The target is a cytotoxic translational repressor of a bacterial toxin-antitoxin stability system, and the binder is a nanobody; residues are numbered sequentially along each chain shown.

Target sequence: MTWVVYLPKRLVKEISKLPQEIQHHLESLIDDLEVAGPTRGDWPNYSKLSNGHHHCHLSYSHVAVWFVTDKKIKLIEVTYVGSRKDTPY

Starting binder sequence: QVQLVESGGGLVQAGGSLRLSCAASGRTFDIQTMGWFRQAPGKERESVAAILLKLPFTHYADSVKGRFTISRDNSKNTVYLQMNSLKPEDTAVYYCAARKEVPRRLGDDVDYWGQGTQVTVSS

All structures and binding effects reported here are computed predictions, and none of them has been measured.

Step 1 introduced Q32→L in the binder's first binding loop (CDR1), where Q32 had made only slight contact with target K9. Variant Q32→L was predicted to behave as an improved binder, and it became the reference. In the model, L32 packed against K9, and binder P103 gained a contact with target V4. A likely reason is that leucine, being apolar, suited the hydrocarbon part of the lysine side chain better than glutamine did.

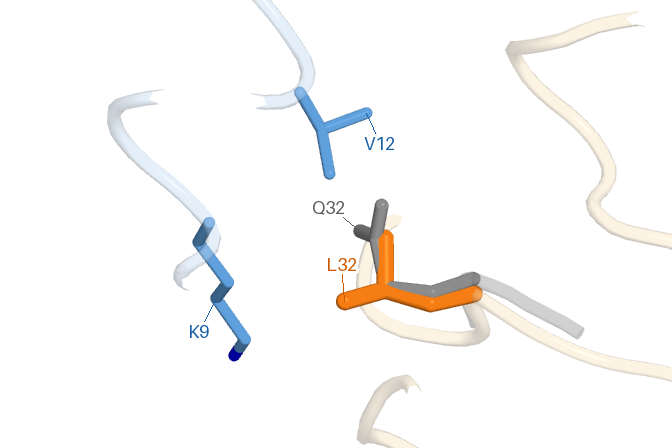
Close-up of Q32→L, with the old side chain in gray, the new one in orange, and target residues K9 and V12 in blue. Only one of the repeated predictions is pictured each time, with dashes for its possible hydrogen bonds; only those that persist from model to model count as bonds in the text.

Step 2 tested L55→A in the second binding loop (CDR2). L55 had packed against target V12, I15 and S16, a largely apolar patch on a helix. The predicted outcome of L55→A for engagement of the target was a large loss, and the reference was kept. The model gave no reliable placement for this variant, so its contacts cannot be described. Alanine probably offered too little apolar surface to replace leucine on this patch.

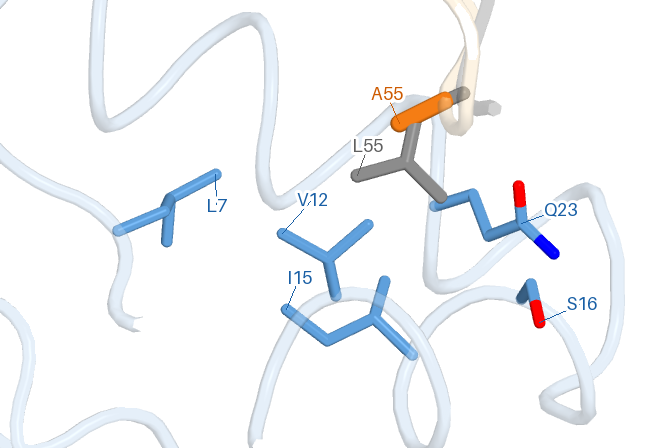
Close-up of L55→A, laid onto the earlier design's pose, with target residues L7, V12, I15, S16 and Q23.

Step 3 was P103→V in the third binding loop (CDR3), where P103 had touched target V4 and Y6. For binding to the target, P103→V was predicted to be beneficial, and the mutation was carried forward. V103 kept the contact with Y6 but not the one with V4. Nearby, binder V102 formed a backbone-to-backbone hydrogen bond with target L7 and packed against V12, while binder R104 packed against D31. Proline restricts the backbone more than valine does, so its removal may have let the loop settle better along the target strand.

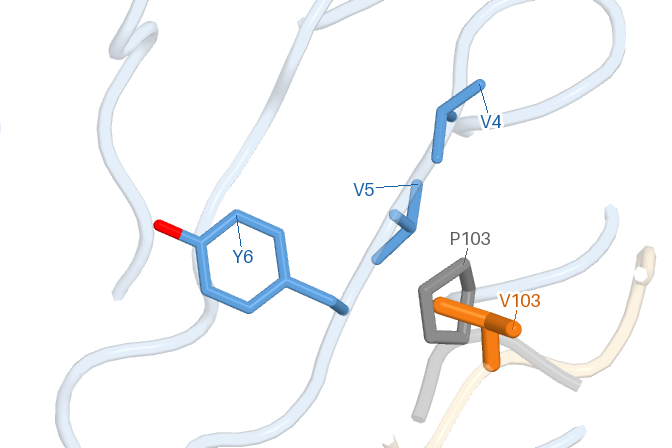
Close-up of P103→V, with target residues V4, V5 and Y6.

Step 4 was D108→E, also in CDR3. D108 had no steady contact with the target. D108→E in the binder was likely on par with the reference, by prediction, and was not adopted. E108 made no steady contact either. The mutation lengthened the side chain but preserved its negative charge, and a small change away from the interface would be expected to matter little.

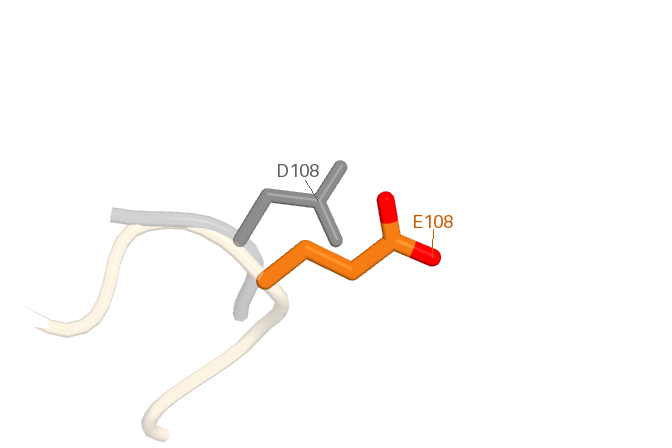
Close-up of D108→E, with no target residue close enough to be drawn.

Step 5 replaced a CDR2 aromatic with a larger one, F57→W. F57 had packed against target Q23, L26, E27 and I30, all on one helix. Status of F57→W: predicted affinity was greatly diminished versus the reference, which stayed in place. No dependable pose was obtained, so the lost contacts cannot be traced individually. Tryptophan is aromatic like phenylalanine but bulkier, which suggests that the space at this position was limited.

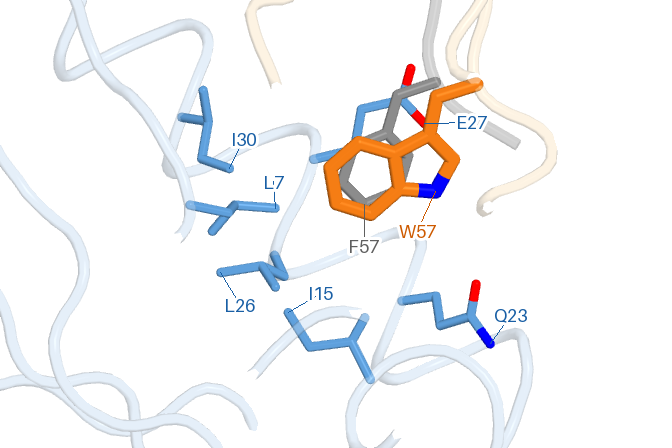
Close-up of F57→W, with target residues L7, I15, Q23, L26, E27 and I30.

Step 6 examined P56→L, next to F57 in CDR2. P56 had made only light contact with target Q23 and E27. Binding to the target was predicted to be diminished by the mutation, and the reference was unchanged. L56 found no steady partner on the target, and binder R105 lost its packing against T2. Leucine may have added apolar surface here without an apolar partner to cover it.

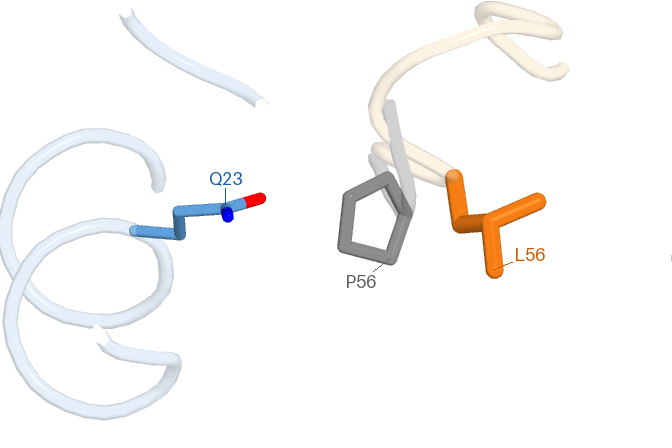
Close-up of P56→L, with target residue Q23.

Step 7 was T58→R, at the CDR2 position whose backbone had hydrogen-bonded to target E27. Variant T58→R was predicted to behave as a binder equivalent to the reference, and it was not carried forward. The backbone hydrogen bond to E27 remained, which probably explains the tolerance, since that bond does not depend on the side chain. R105 again lost its contact with T2, so that loss alone may not account for the poorer prediction in step 6.

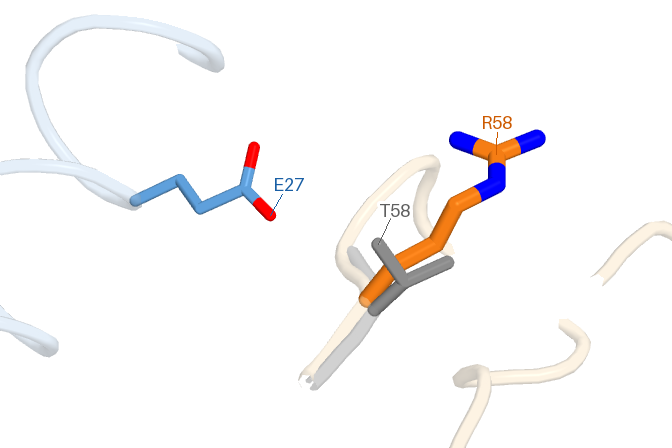
Close-up of T58→R, with target residue E27.

Step 8 returned to F57 with F57→R, exchanging the aromatic ring that had packed on Q23, L26, E27 and I30 for a long, positively charged chain. The predicted outcome of F57→R for engagement of the target was a large loss, and the reference stood. The model did not settle on a trustworthy placement. Although target E27 is negatively charged, a charged side chain was probably a poor substitute for an apolar ring beside L26 and I30.

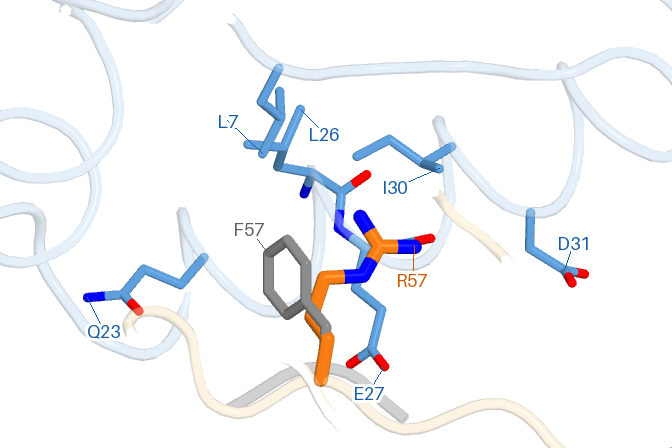
Close-up of F57→R, laid onto the earlier design's pose, with target residues L7, Q23, L26, E27, I30 and D31.

Step 9 was R105→N in CDR3. R105 had packed against target T2 and E34 and formed a salt bridge with E34. For binding to the target, R105→N was predicted to be neutral, and the reference was retained. N105 gave up the salt bridge but formed a hydrogen bond to T2, while R104 lost its packing against D31. The new polar contact may have offset what was lost, which would make a positive charge at 105 useful but not essential.

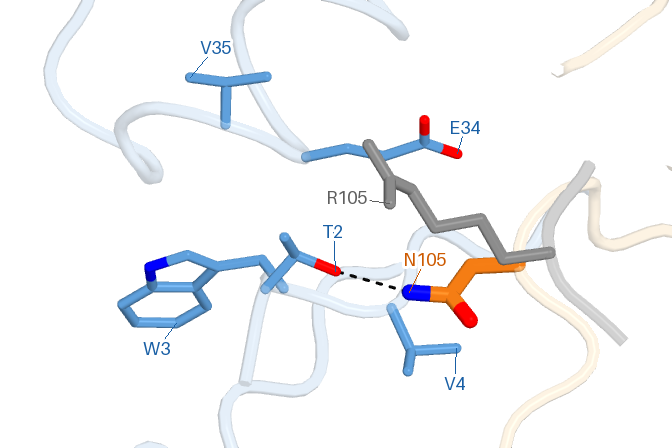
Close-up of R105→N, with target residues T2, W3, V4, E34 and V35.

Step 10 placed the other long, positively charged side chain at position 57, F57→K, again removing the ring from its site against Q23, L26, E27 and I30. F57→K in the binder was likely a far poorer binder than the reference, by prediction, and was set aside. Once more there was no pose firm enough to interpret. The result was consistent with step 8: lysine, like arginine, lacks the apolar, aromatic face of phenylalanine.

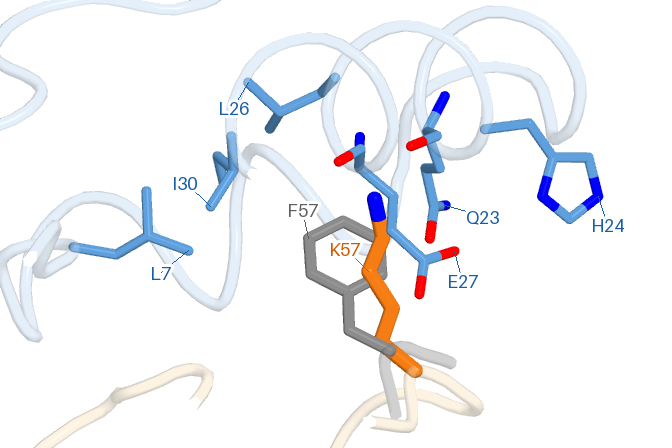
Close-up of F57→K, laid onto the earlier design's pose, with target residues L7, Q23, H24, L26, E27 and I30.

Step 11 combined T58→E + V103→S + R105→S. In the reference, the T58 backbone bonded to target E27, V103 packed on Y6, and R105 contacted T2 and E34, with a salt bridge to the latter. Status of T58→E + V103→S + R105→S: predicted affinity was diminished versus the reference, which was kept. E58 preserved the backbone hydrogen bond. S103 still packed on Y6 and its side chain hydrogen-bonded to the V5 backbone, S105 packed on V4, and binder R99 gained a hydrogen bond to Y6. R104 no longer packed on D31. One possible cost was the negative charge of E58 close to target E27, but the three mutations were not separated.

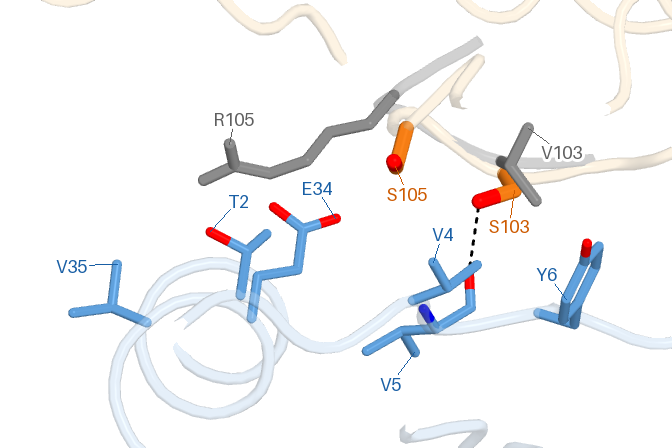
Close-up of R105→S and V103→S, with target residues T2, V4, V5, Y6, E34 and V35.

Step 12 combined L32→I + P56→E + R104→M. L32 had packed on target K9, P56 had lightly touched Q23 and E27, and R104 had formed salt bridges with E27, D31 and E34. Here binding to the target was predicted to be diminished by the combination, and the reference did not change. I32 kept only a slight contact with K9, E56 had no steady contact, and M104 packed on I30. Methionine is uncharged and could not replace the salt bridges, a plausible contributor, though the individual effects remained unresolved.

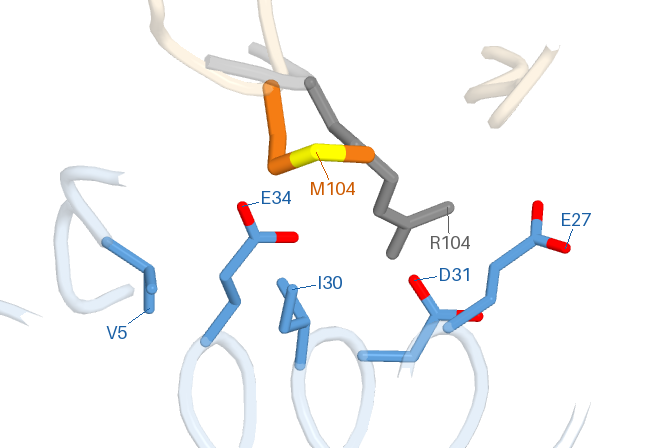
Close-up of R104→M, with target residues V5, E27, I30, D31 and E34.

Step 13 tested L55→Y, at the CDR2 position that packed on V12, I15 and S16. Variant L55→Y was predicted to behave as a severely compromised binder, and it was not adopted. The modelled complex was too uncertain for contacts to be assigned. Tyrosine is bulkier than leucine and carries a polar hydroxyl group. Taken with the smaller alanine in step 2, this suggested that the site favored an apolar side chain of about leucine's size.

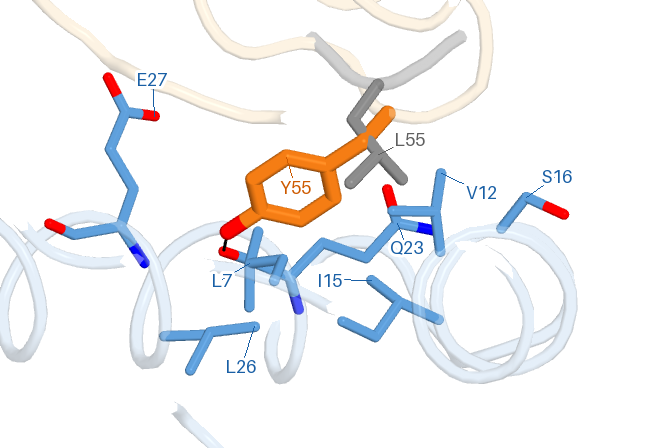
Close-up of L55→Y, with target residues L7, V12, I15, S16, Q23, L26 and E27.

Step 14 was L32→R, at the CDR1 position packed against target K9. The predicted outcome of L32→R for engagement of the target was a large loss, leaving the reference as it was. No convincing pose emerged. Arginine and lysine are both positively charged, so repulsion between R32 and K9 is a likely reason.

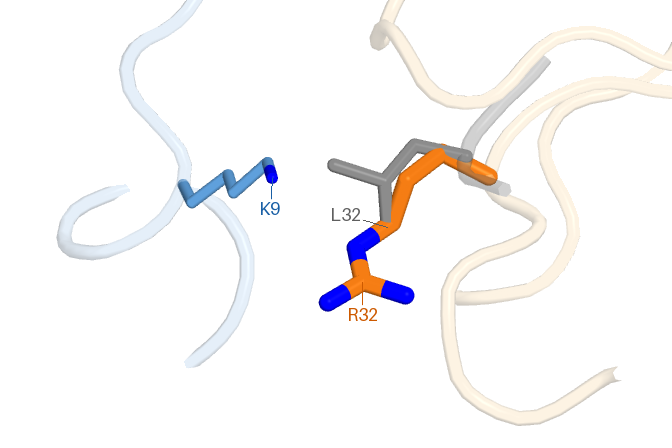
Close-up of L32→R, with target residue K9.

Step 15 put another flexible, apolar side chain at position 56, P56→M, in place of the proline that lightly touched Q23 and E27. For binding to the target, P56→M was predicted to be detrimental, and P56 was retained. As with leucine, M56 had no steady contact and R105 lost its packing on T2. Both results fitted the view that an apolar chain at this position lacked a suitable partner.

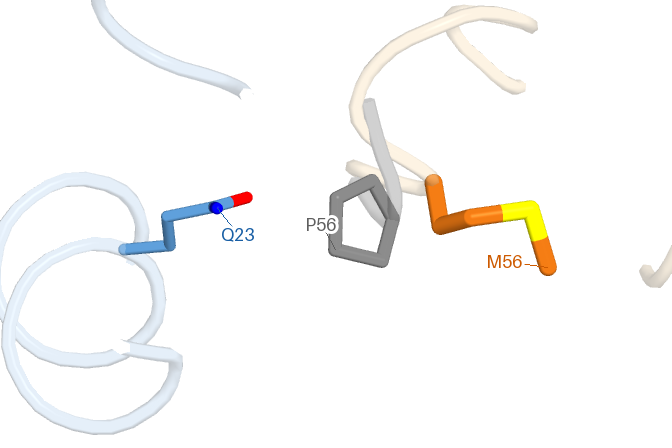
Close-up of P56→M, with target residue Q23.

Step 16 was V103→I, a slightly larger apolar residue at the CDR3 position that packed on Y6. V103→I in the binder was likely on par with the reference, by prediction, and V103 was kept. I103 packed on both V4 and Y6, while R105 lost its contact with T2. The extra apolar contact may have been balanced by that loss.

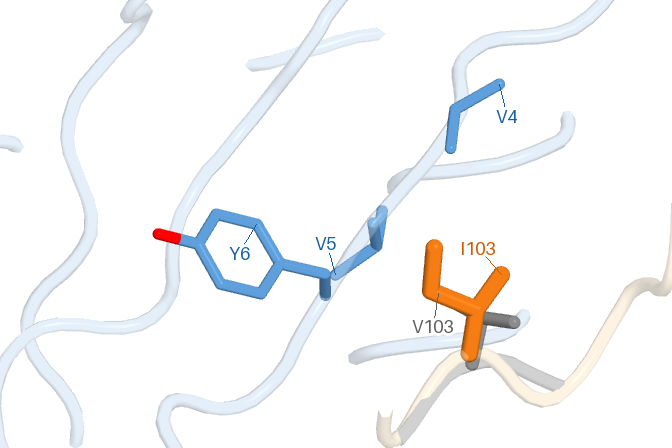
Close-up of V103→I, with target residues V4, V5 and Y6.

Step 17 was R104→V, which removed the charge that had formed salt bridges with target E27, D31 and E34. Status of R104→V: predicted affinity was diminished versus the reference, and R104 was retained. V104 packed on I30 and E34, and R105 gained a hydrogen bond to T2, but F57 lost its contact with I30. The likely reason is that an uncharged valine could not satisfy this acidic cluster. As a single mutation, it gave clearer evidence for R104 than step 12 had.

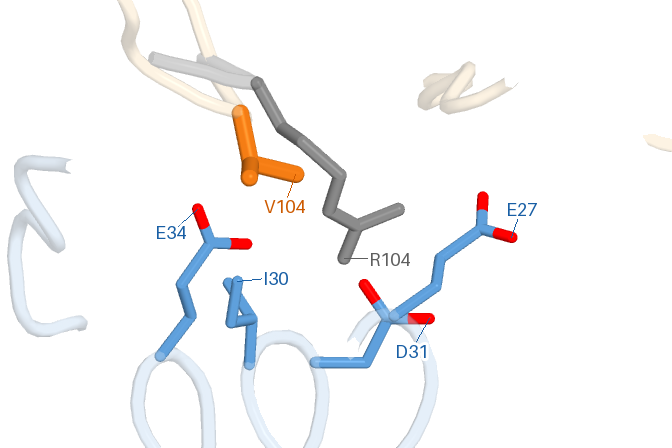
Close-up of R104→V, with target residues E27, I30, D31 and E34.

Step 18 examined L32→E + K100→T + D108→E. L32 had packed on target K9, K100 had touched K9 only slightly, and D108 had no steady contact. Binding to the target was predicted to be enhanced by the combination, and all three mutations were carried forward. E32 packed on K9, the T100 backbone hydrogen-bonded to K9, and R99 hydrogen-bonded to Y6. Placing a negative charge and removing a positive one near K9 probably improved the charge match. D108→E had been neutral alone, but the shares of L32→E and K100→T were not isolated.

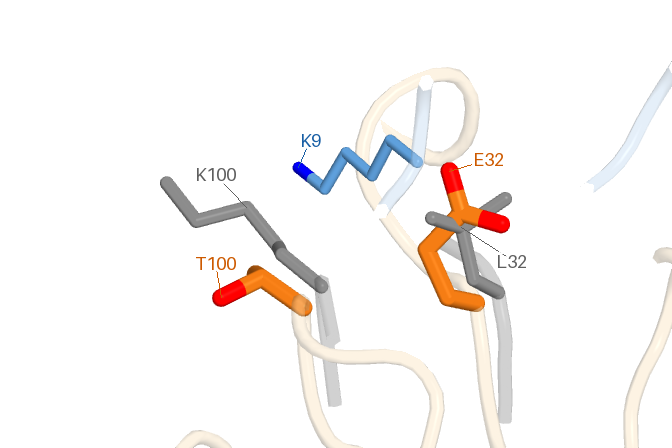
Close-up of L32→E and K100→T, with target residue K9.

The step 18 design was the overall best, and it was predicted to be far better than the start. Relative to the starting binder it carried Q32→E, K100→T, P103→V and D108→E.

Final binder sequence: QVQLVESGGGLVQAGGSLRLSCAASGRTFDIETMGWFRQAPGKERESVAAILLKLPFTHYADSVKGRFTISRDNSKNTVYLQMNSLKPEDTAVYYCAARTEVVRRLGEDVDYWGQGTQVTVSS

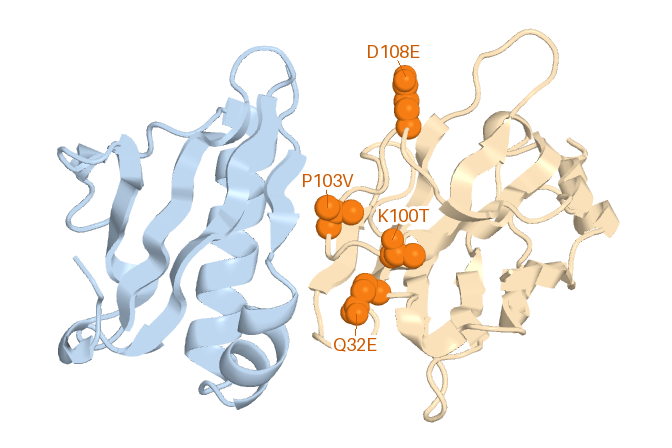
The whole final complex, with the target in pale blue, the binder in pale orange, and the side chains that differ from the start as orange spheres.

Taken together, the predictions favored a binder that paired apolar CDR2 contacts with well-placed charge. Position 55 called for leucine against V12, I15 and S16, as both alanine and tyrosine failed badly there. Position 57 called for phenylalanine against the helix bearing Q23, L26, E27 and I30; tryptophan, arginine and lysine were all strongly disfavored. Position 104 favored arginine, facing the acidic residues E27, D31 and E34.

Near target K9, position 32 accepted leucine and, in combination, glutamate, whereas arginine was to be avoided. Threonine at 100 accompanied the last gain, but its own effect is unknown. Position 103 favored valine over proline, with isoleucine equivalent. Proline was best kept at 56, since leucine and methionine both weakened the prediction.

Other positions were more forgiving. Position 58 tolerated arginine while its backbone bond to E27 persisted, and asparagine could replace arginine at 105. Glutamate at 58 and serine at 103 or 105 remain doubtful, having been tried only together. Position 108 lay away from the contacts, and exchanging aspartate for glutamate there made no predicted difference by itself.